A binder for this site on a DUF1493 family protein from Flavobacterium has a mixed surface to cover. Phenylalanine and methionine side chains lie beside charged ones, along a loop and its flanking helices. The chemical problem is to bury the nonpolar groups without stripping water from polar atoms that then have no partner.

The target sequence is: MPLSLGLRDEENERINNQLKKLISLVFVPDGWSDTTADEDLSQIGLSLGKLKGITPDELNNHLKDTGLDWANIELFADFMAELSQKQEFENLKPKAVSLYSFIQMGSKMFSFDITSKIARLKQ

The starting design is a helical minibinder of 63 residues: LLGLSKKERKKLRKLLRKFVRDFFYENFKDGLGPEELSKTIRENLKAFDKKWDKEEAEVEALQ

Folding the sequences together gives this model.
């Protein structure tokens, strides 16, 4: 396991599917609800309220401690980046940047894709 | 890679390899010893080269 000690590929695949669902819901007006998002986020011990209040370091540690692999941590960062386009979630933008940086630092693997995602958020 | 001459691809490859090397120098110079830093850079350049060679072979196959 390159990042997540103790997690199996099947558990990370389940989390992957949940994160893809969350990301798809961000783009659906009126199909998005805080209740639906909170139900999905609760599967990894989070909520929209927690995301607004958590520090970047606390979030990074939480996701690592939950056992997400690097691919799923990137998907979570993608979710936060898309959500941060909404005015009420603007404070998630620096947390998404921090999480993208956390991936490269923790894995010691450079990624042009992640570098591009950081650059787009800072524009 | 598509749409670039062989000369332009060679120049771009050189630039991107430098970018990867500089990333590790800037972010890990204080956290890794010289041997571990060198190893980390080599591993990432090897991964970059493997992806680059694959993409360049695909471009050549289209011509």
């Amino acid at each position: 396991m390159p990042l997540s000690l103790g997690l199996r590929d099947e558990e990370n695949e389940r989390i992957n599917n949940q994160l893809k669902k969350l990301i798809s819901l961000v783009f659906v007006p009126d199909g998005w609800s805080d209740t639906t998002a909170d139900e999905d986020l609760s599967q990894i011990g989070l909520s929209l309220g927690k995301l607004k209040g958590i520090t970047p370091d606390e979030l990074n540690n939480h996701l690592k401690d939950t056992g997400l692999d690097w691919a799923n941590i990137e998907l979570f960062a993608d979710f936060m980046a898309e959500l941060s386009q909404k005015q009420e979630f603007e404070n998630l933008k620096p947390k998404a940047v921090s999480l993208y940086s956390f991936i490269q630092m923790g894995s010691k693997m450079f990624s042009f894709d992640i570098t591009s995602k950081i650059a787009r958020l800072k524009q | 890679l598509l749409g670039l001459s062989k000369k332009e691809r060679k120049k771009l490859r050189k630039l991107l390899r430098k970018f990867v090397r500089d990333f590790f120098y800037e972010n890990f110079k204080d956290g890794l010893g010289p041997e571990e830093l060198s190893k980390t850079i080599r591993e990432n350049l090897k991964a970059f080269d493997k992806k680059w060679d694959k993409e360049e072979a695909e471009v050549e196959a289209l011509q």

All structures and outcomes here come from a predictive model, and real binding may differ. Each step edits the binder and compares the variant with the parent sequence, the best design up to that point. At the outset, the binder's first helix lies against target residues Q104, M105, K108, F110, F112 and T115, while its second helix reaches F112 and the backbone of the target loop containing K108, M109 and F110.

Step 1, F24Y in the first helix, is predicted to destabilize the complex greatly. F24 rests against target K108 and F110, whereas the tyrosine variant cannot be placed reliably. Since tyrosine adds only a hydroxyl, the spot may lack either room or a partner for that group.

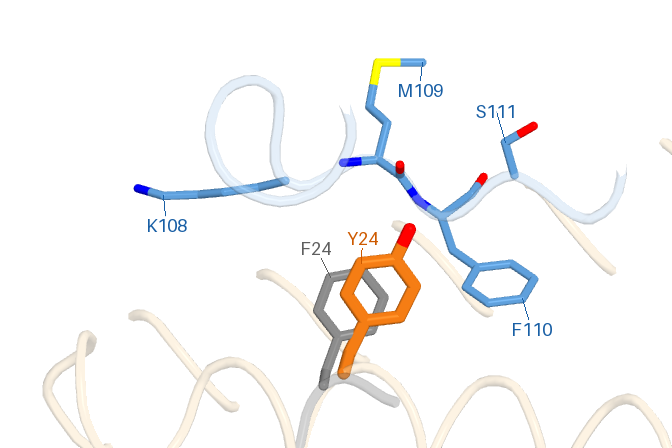
F24Y is overlaid on the parent pose near target K108, M109, F110 and S111, with the old side chain gray, the new one orange and target residues blue. Throughout, dashed lines are the polar contacts of just the one model drawn; the discussion ignores those that don't recur across predictions.

Step 2, L16W in the same helix, is expected to hurt badly. The leucine touches target F112, but with tryptophan the model finds no convincing complex. The broad indole ring is probably too bulky here.

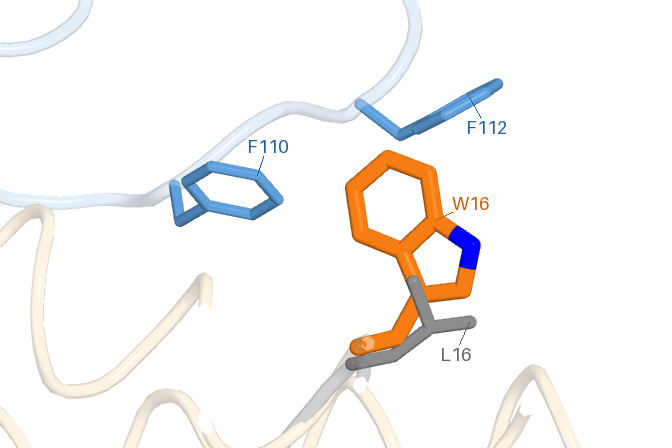
L16W is shown with target F110 and F112.

With F24N in step 3, the design is far less likely to bind, by the model. The ring that met target K108 and F110 gives way to a small amide, and the binding geometry becomes uncertain. Taken with tyrosine, this suggests that polar groups suit the position poorly.

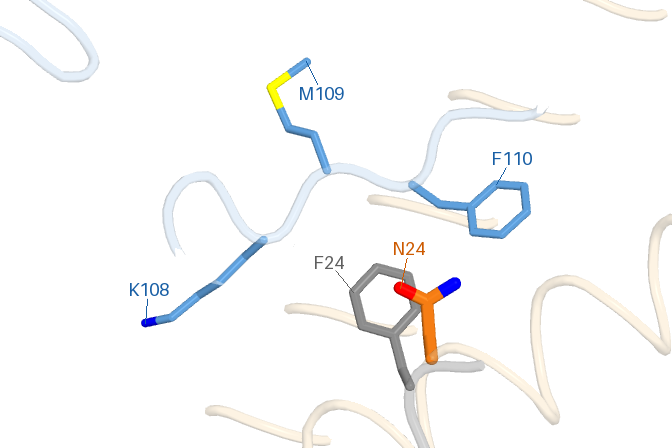
F24N is overlaid on the parent pose beside target K108, M109 and F110.

Step 4, N44H in the second helix, is computed to be strongly unfavorable. N44 hydrogen bonds to the backbone of target K108 and F110, and no dependable arrangement emerges with histidine. An asparagine amide can both donate and accept hydrogen bonds, with a spacing that an imidazole ring may not reproduce.

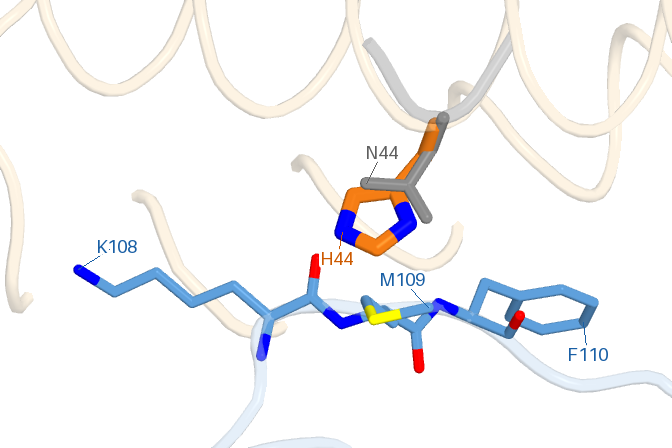
N44H is superimposed on the parent pose near target K108, M109 and F110.

Step 5, G31E at the end of the first helix, is expected to help. Neither the glycine nor the glutamate keeps a steady hold on the target, but the neighboring binder residue L32 now lies against target K108. Glutamate favors a helix more than glycine does, so it may act by steadying the local backbone. G31E enters the parent sequence.

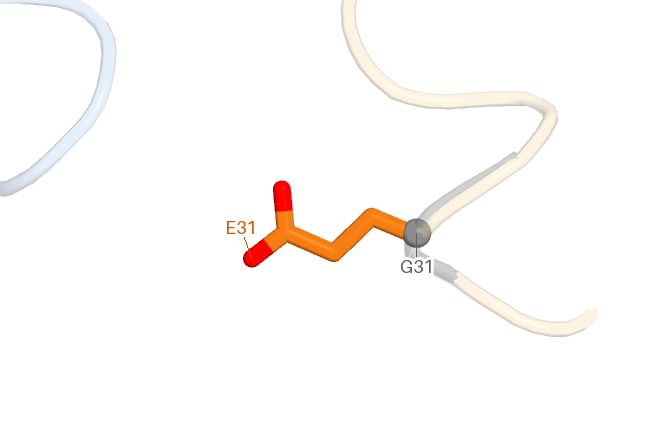
G31E is shown with no target residue near enough to draw.

In step 6, F23T in the first helix is predicted to be severely destabilizing. F23 spans target Q104 and F110, while the threonine variant has no trustworthy placement. A short, polar side chain presumably cannot replace the ring's broad packing surface.

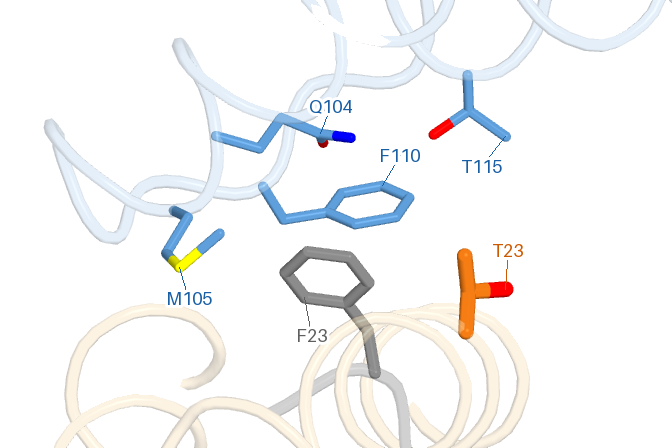
F23T is shown among target Q104, M105, F110 and T115.

Step 7, F19I in the first helix, makes binding more likely, by the model. Isoleucine keeps the contacts with target F110 and F112 and gives up the one with T115. That loss does not explain the gain, although a smaller hydrophobe may fit more easily beside the target's rings. F19I is carried forward with G31E.

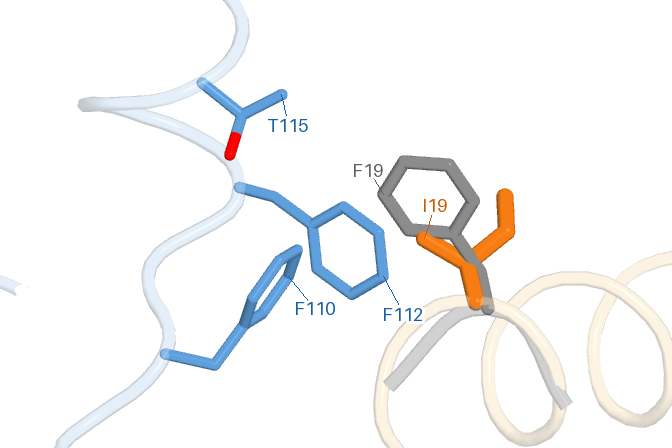
F19I appears beside target F110, F112 and T115.

Step 8, N44M, is expected to hurt greatly. Methionine cannot reproduce the amide's hydrogen bonds to the target loop, which may be why the model settles on no clear complex.

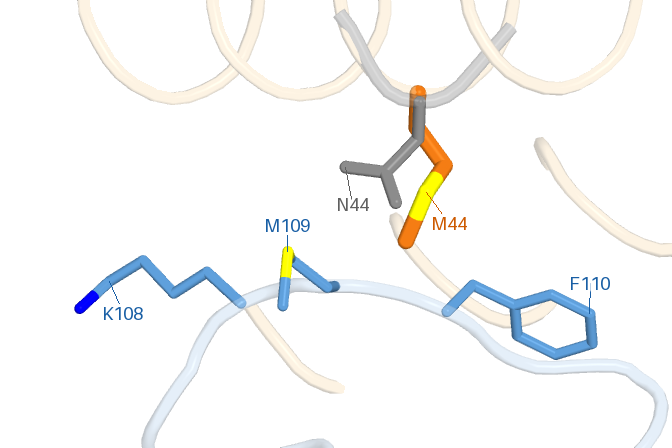
N44M is overlaid on the parent pose by target K108, M109 and F110.

The model computes L16I, in step 9, to be highly unfavorable. Position 16 loses its contact with target F112, and so do binder residues I19, V20 and F48. Isoleucine is the same size as leucine but branches closer to the backbone, and that change of shape may disturb the whole cluster around the target ring.

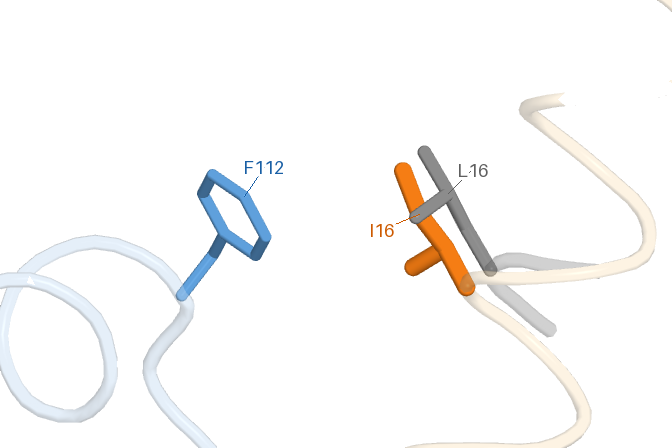
L16I is shown with target F112.

Step 10, L16W+N27W in the first helix, is predicted to destabilize the complex sharply. In the parent sequence L16 meets target F112 and N27 meets target M105, but the variant cannot be positioned with confidence. L16W was damaging alone, so little can be concluded about N27W.

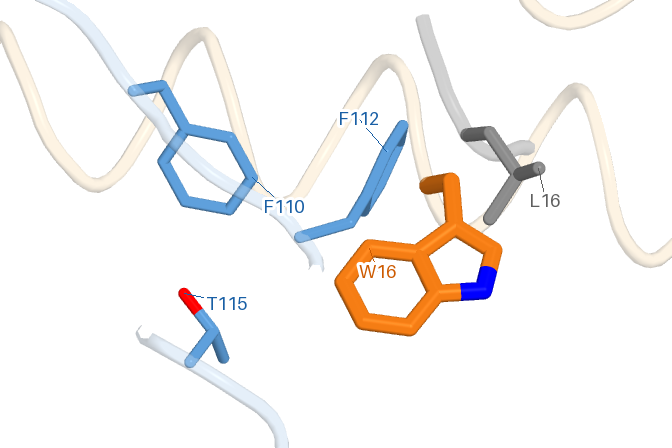
L16W, one edit of the pair, is shown near target F110, F112 and T115.

Step 11, L32I in the loop between the binder's helices, is expected to make little difference. Leucine lies against target K108, whereas isoleucine only grazes it, suggesting that close packing here is not essential. The parent sequence keeps L32.

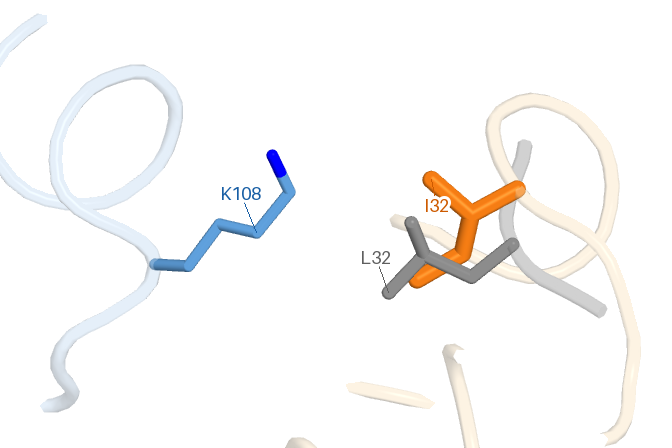
L32I is shown beside target K108.

In step 12, L32K is computed to be unfavorable. The contact with target K108 disappears, plausibly because the two positively charged lysines repel each other.

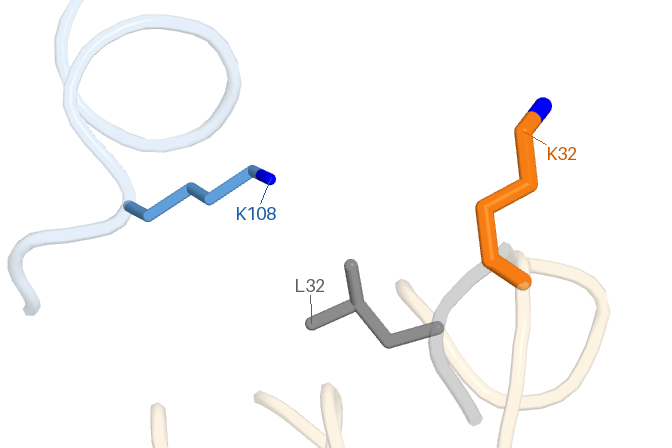
L32K is shown with target K108.

Step 13, F23W+F28L in the first helix, leaves the design about as likely to bind, by the model. W23 keeps target Q104 and F110 and also reaches M105, while L28 retains M105 but lets go of K108. Elsewhere, binder I19, F24 and N27 lose touch with target F110, M109 and M105, respectively. Gains and losses may cancel, though neither edit is tested alone. The pair is not carried forward.

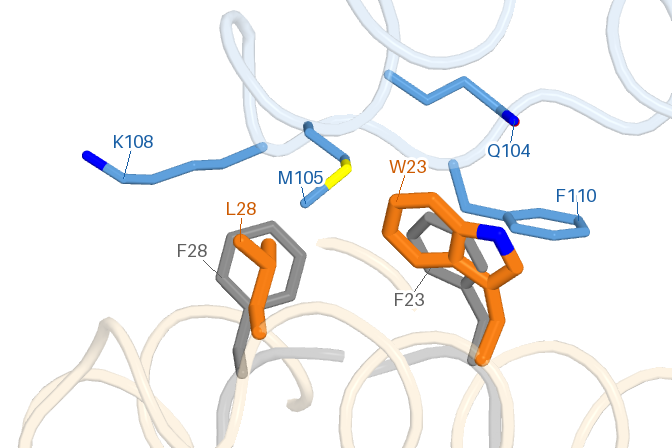
F23W+F28L is shown with target Q104, M105, K108 and F110.

Step 14, N44F, is predicted to be strongly destabilizing. A large nonpolar ring replaces the amide that bonded to the target backbone, and no reliable complex results. Both crowding and lost hydrogen bonds could contribute.

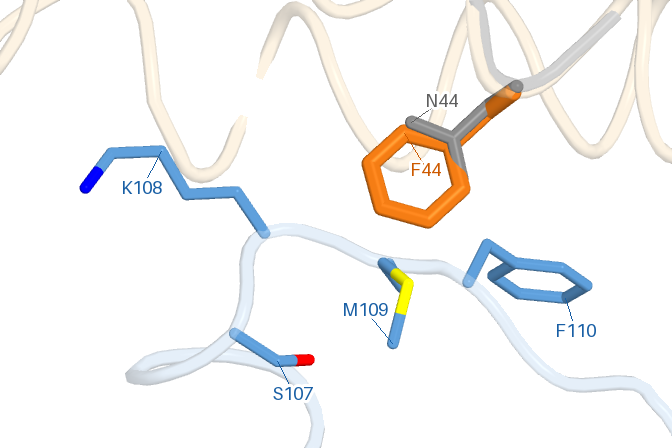
N44F is overlaid on the parent pose near target S107, K108, M109 and F110.

N44L, in step 15, is also expected to hurt severely. Leucine is close to asparagine in shape but offers no hydrogen bonds to the backbone of target K108 and F110, and the binder's placement is again uncertain. Bulk alone therefore seems an insufficient explanation at this position.

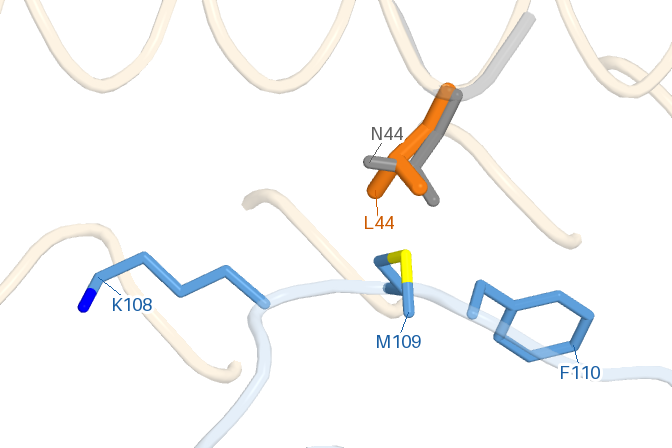
N44L is superimposed on the parent pose beside target K108, M109 and F110.

Step 16, N44E, makes binding far less likely, by the model. Although glutamate is polar, it yields no credible fit to the target loop. It is longer than asparagine and, when charged, cannot donate a hydrogen bond, so the loop appears to need a particular geometry as well as polarity.

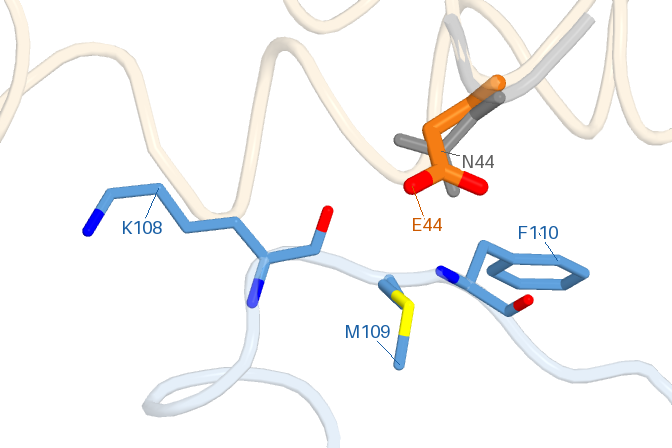
N44E is overlaid on the parent pose with target K108, M109 and F110.

Step 17, L32Q+N44M, is computed to be very unfavorable. The edits replace both the leucine against target K108 and the amide bonded to the target backbone, leaving no well-defined complex. N44M could account for this by itself, so the effect of L32Q remains unknown.

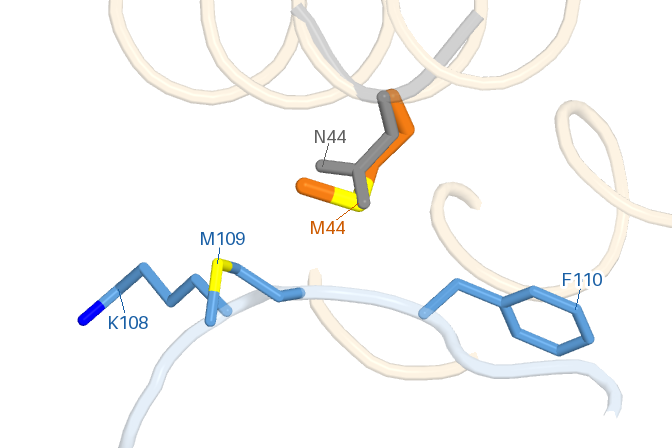
N44M, one edit of the pair, is overlaid on the parent pose near target K108, M109 and F110.

Step 18, L16K+F24V, is predicted to stabilize the complex. K16 still lies against target F112, probably through its flexible hydrocarbon stem, which has neither tryptophan's bulk nor isoleucine's early branch. F24 touches target K108, M109 and F110 in the parent sequence, whereas V24 makes no lasting contact. Other binder residues gain: F23 reaches target M105, N44 rests against target M109, and E31 forms a salt bridge with target K108. A small nonpolar residue at 24 may let these neighbors settle onto the target, but neither edit can be credited separately. Both enter the parent sequence.

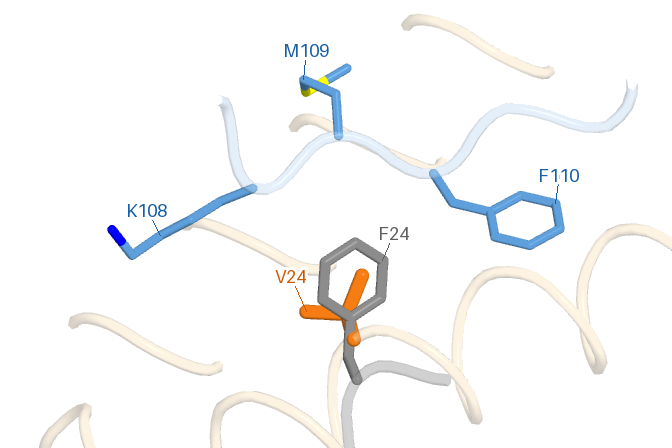
F24V, one edit of the pair, is shown with target K108, M109 and F110.

Step 19, F23N+T40D, is expected to hurt greatly. N23 keeps target F110 but loses Q104 and M105. Position 40, in the second helix, only brushes target K108 before and after, while binder E31 and L32 both lose their hold on that lysine. Removal of the ring is a plausible cause, given F23T, although the added negative charge may also contribute. The parent sequence is unchanged.

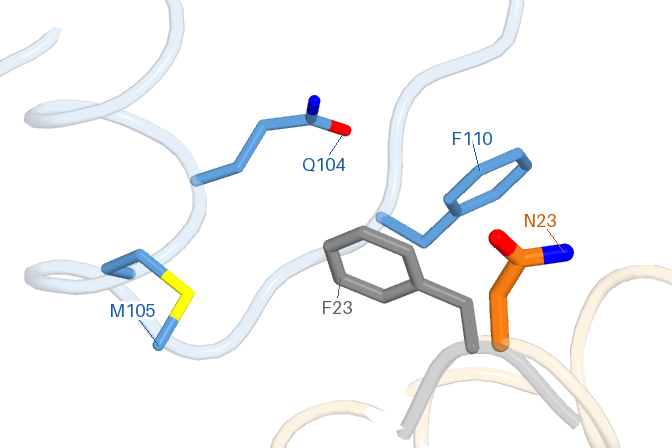
F23N, one edit of the pair, is shown near target Q104, M105 and F110.

The best design of the series carries L16K+F19I+F24V+G31E. It has a confidently modelled interface and is predicted to be far more likely to bind than the starting design. Its sequence is: LLGLSKKERKKLRKLKRKIVRDFVYENFKDELGPEELSKTIRENLKAFDKKWDKEEAEVEALQ

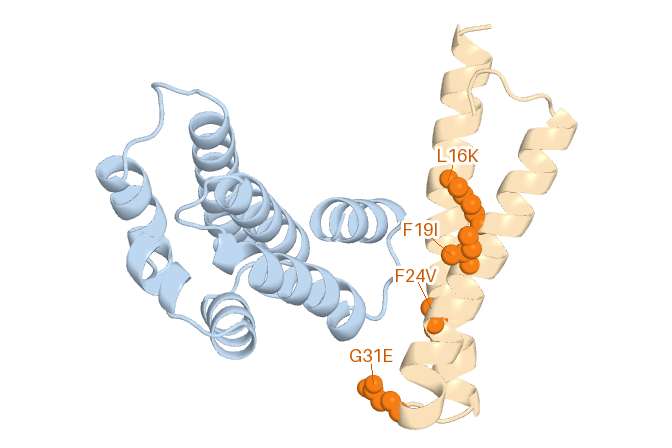
The whole final complex is shown with the target pale blue, the binder pale orange and the side chains that differ from the start as orange spheres.

For this target, the predictions favor precise hydrogen bonding to the loop backbone, surrounded by nonpolar packing. Binder position 44 calls for asparagine, which bonds to the backbone of target K108 and F110. Position 23 appears to need a large aromatic side chain across target Q104, M105 and F110. Compact hydrophobes at 19 and 20 cover target F110 and F112, with binder F48 and a leucine or lysine at 16 completing the cluster around F112. Binder N27 and F28 cover target M105, and F28 and L32 lie along target K108. Complementary charges pair binder E31 with target K108 and binder K51 with target D113, although no edit tests K51.

The predictions argue against replacing N44, putting a small polar residue at 23, using tryptophan or isoleucine at 16, or placing a positive charge at 32. At 24 they disfavor the polar groups of tyrosine and asparagine, while a small nonpolar valine serves well, at least alongside K16.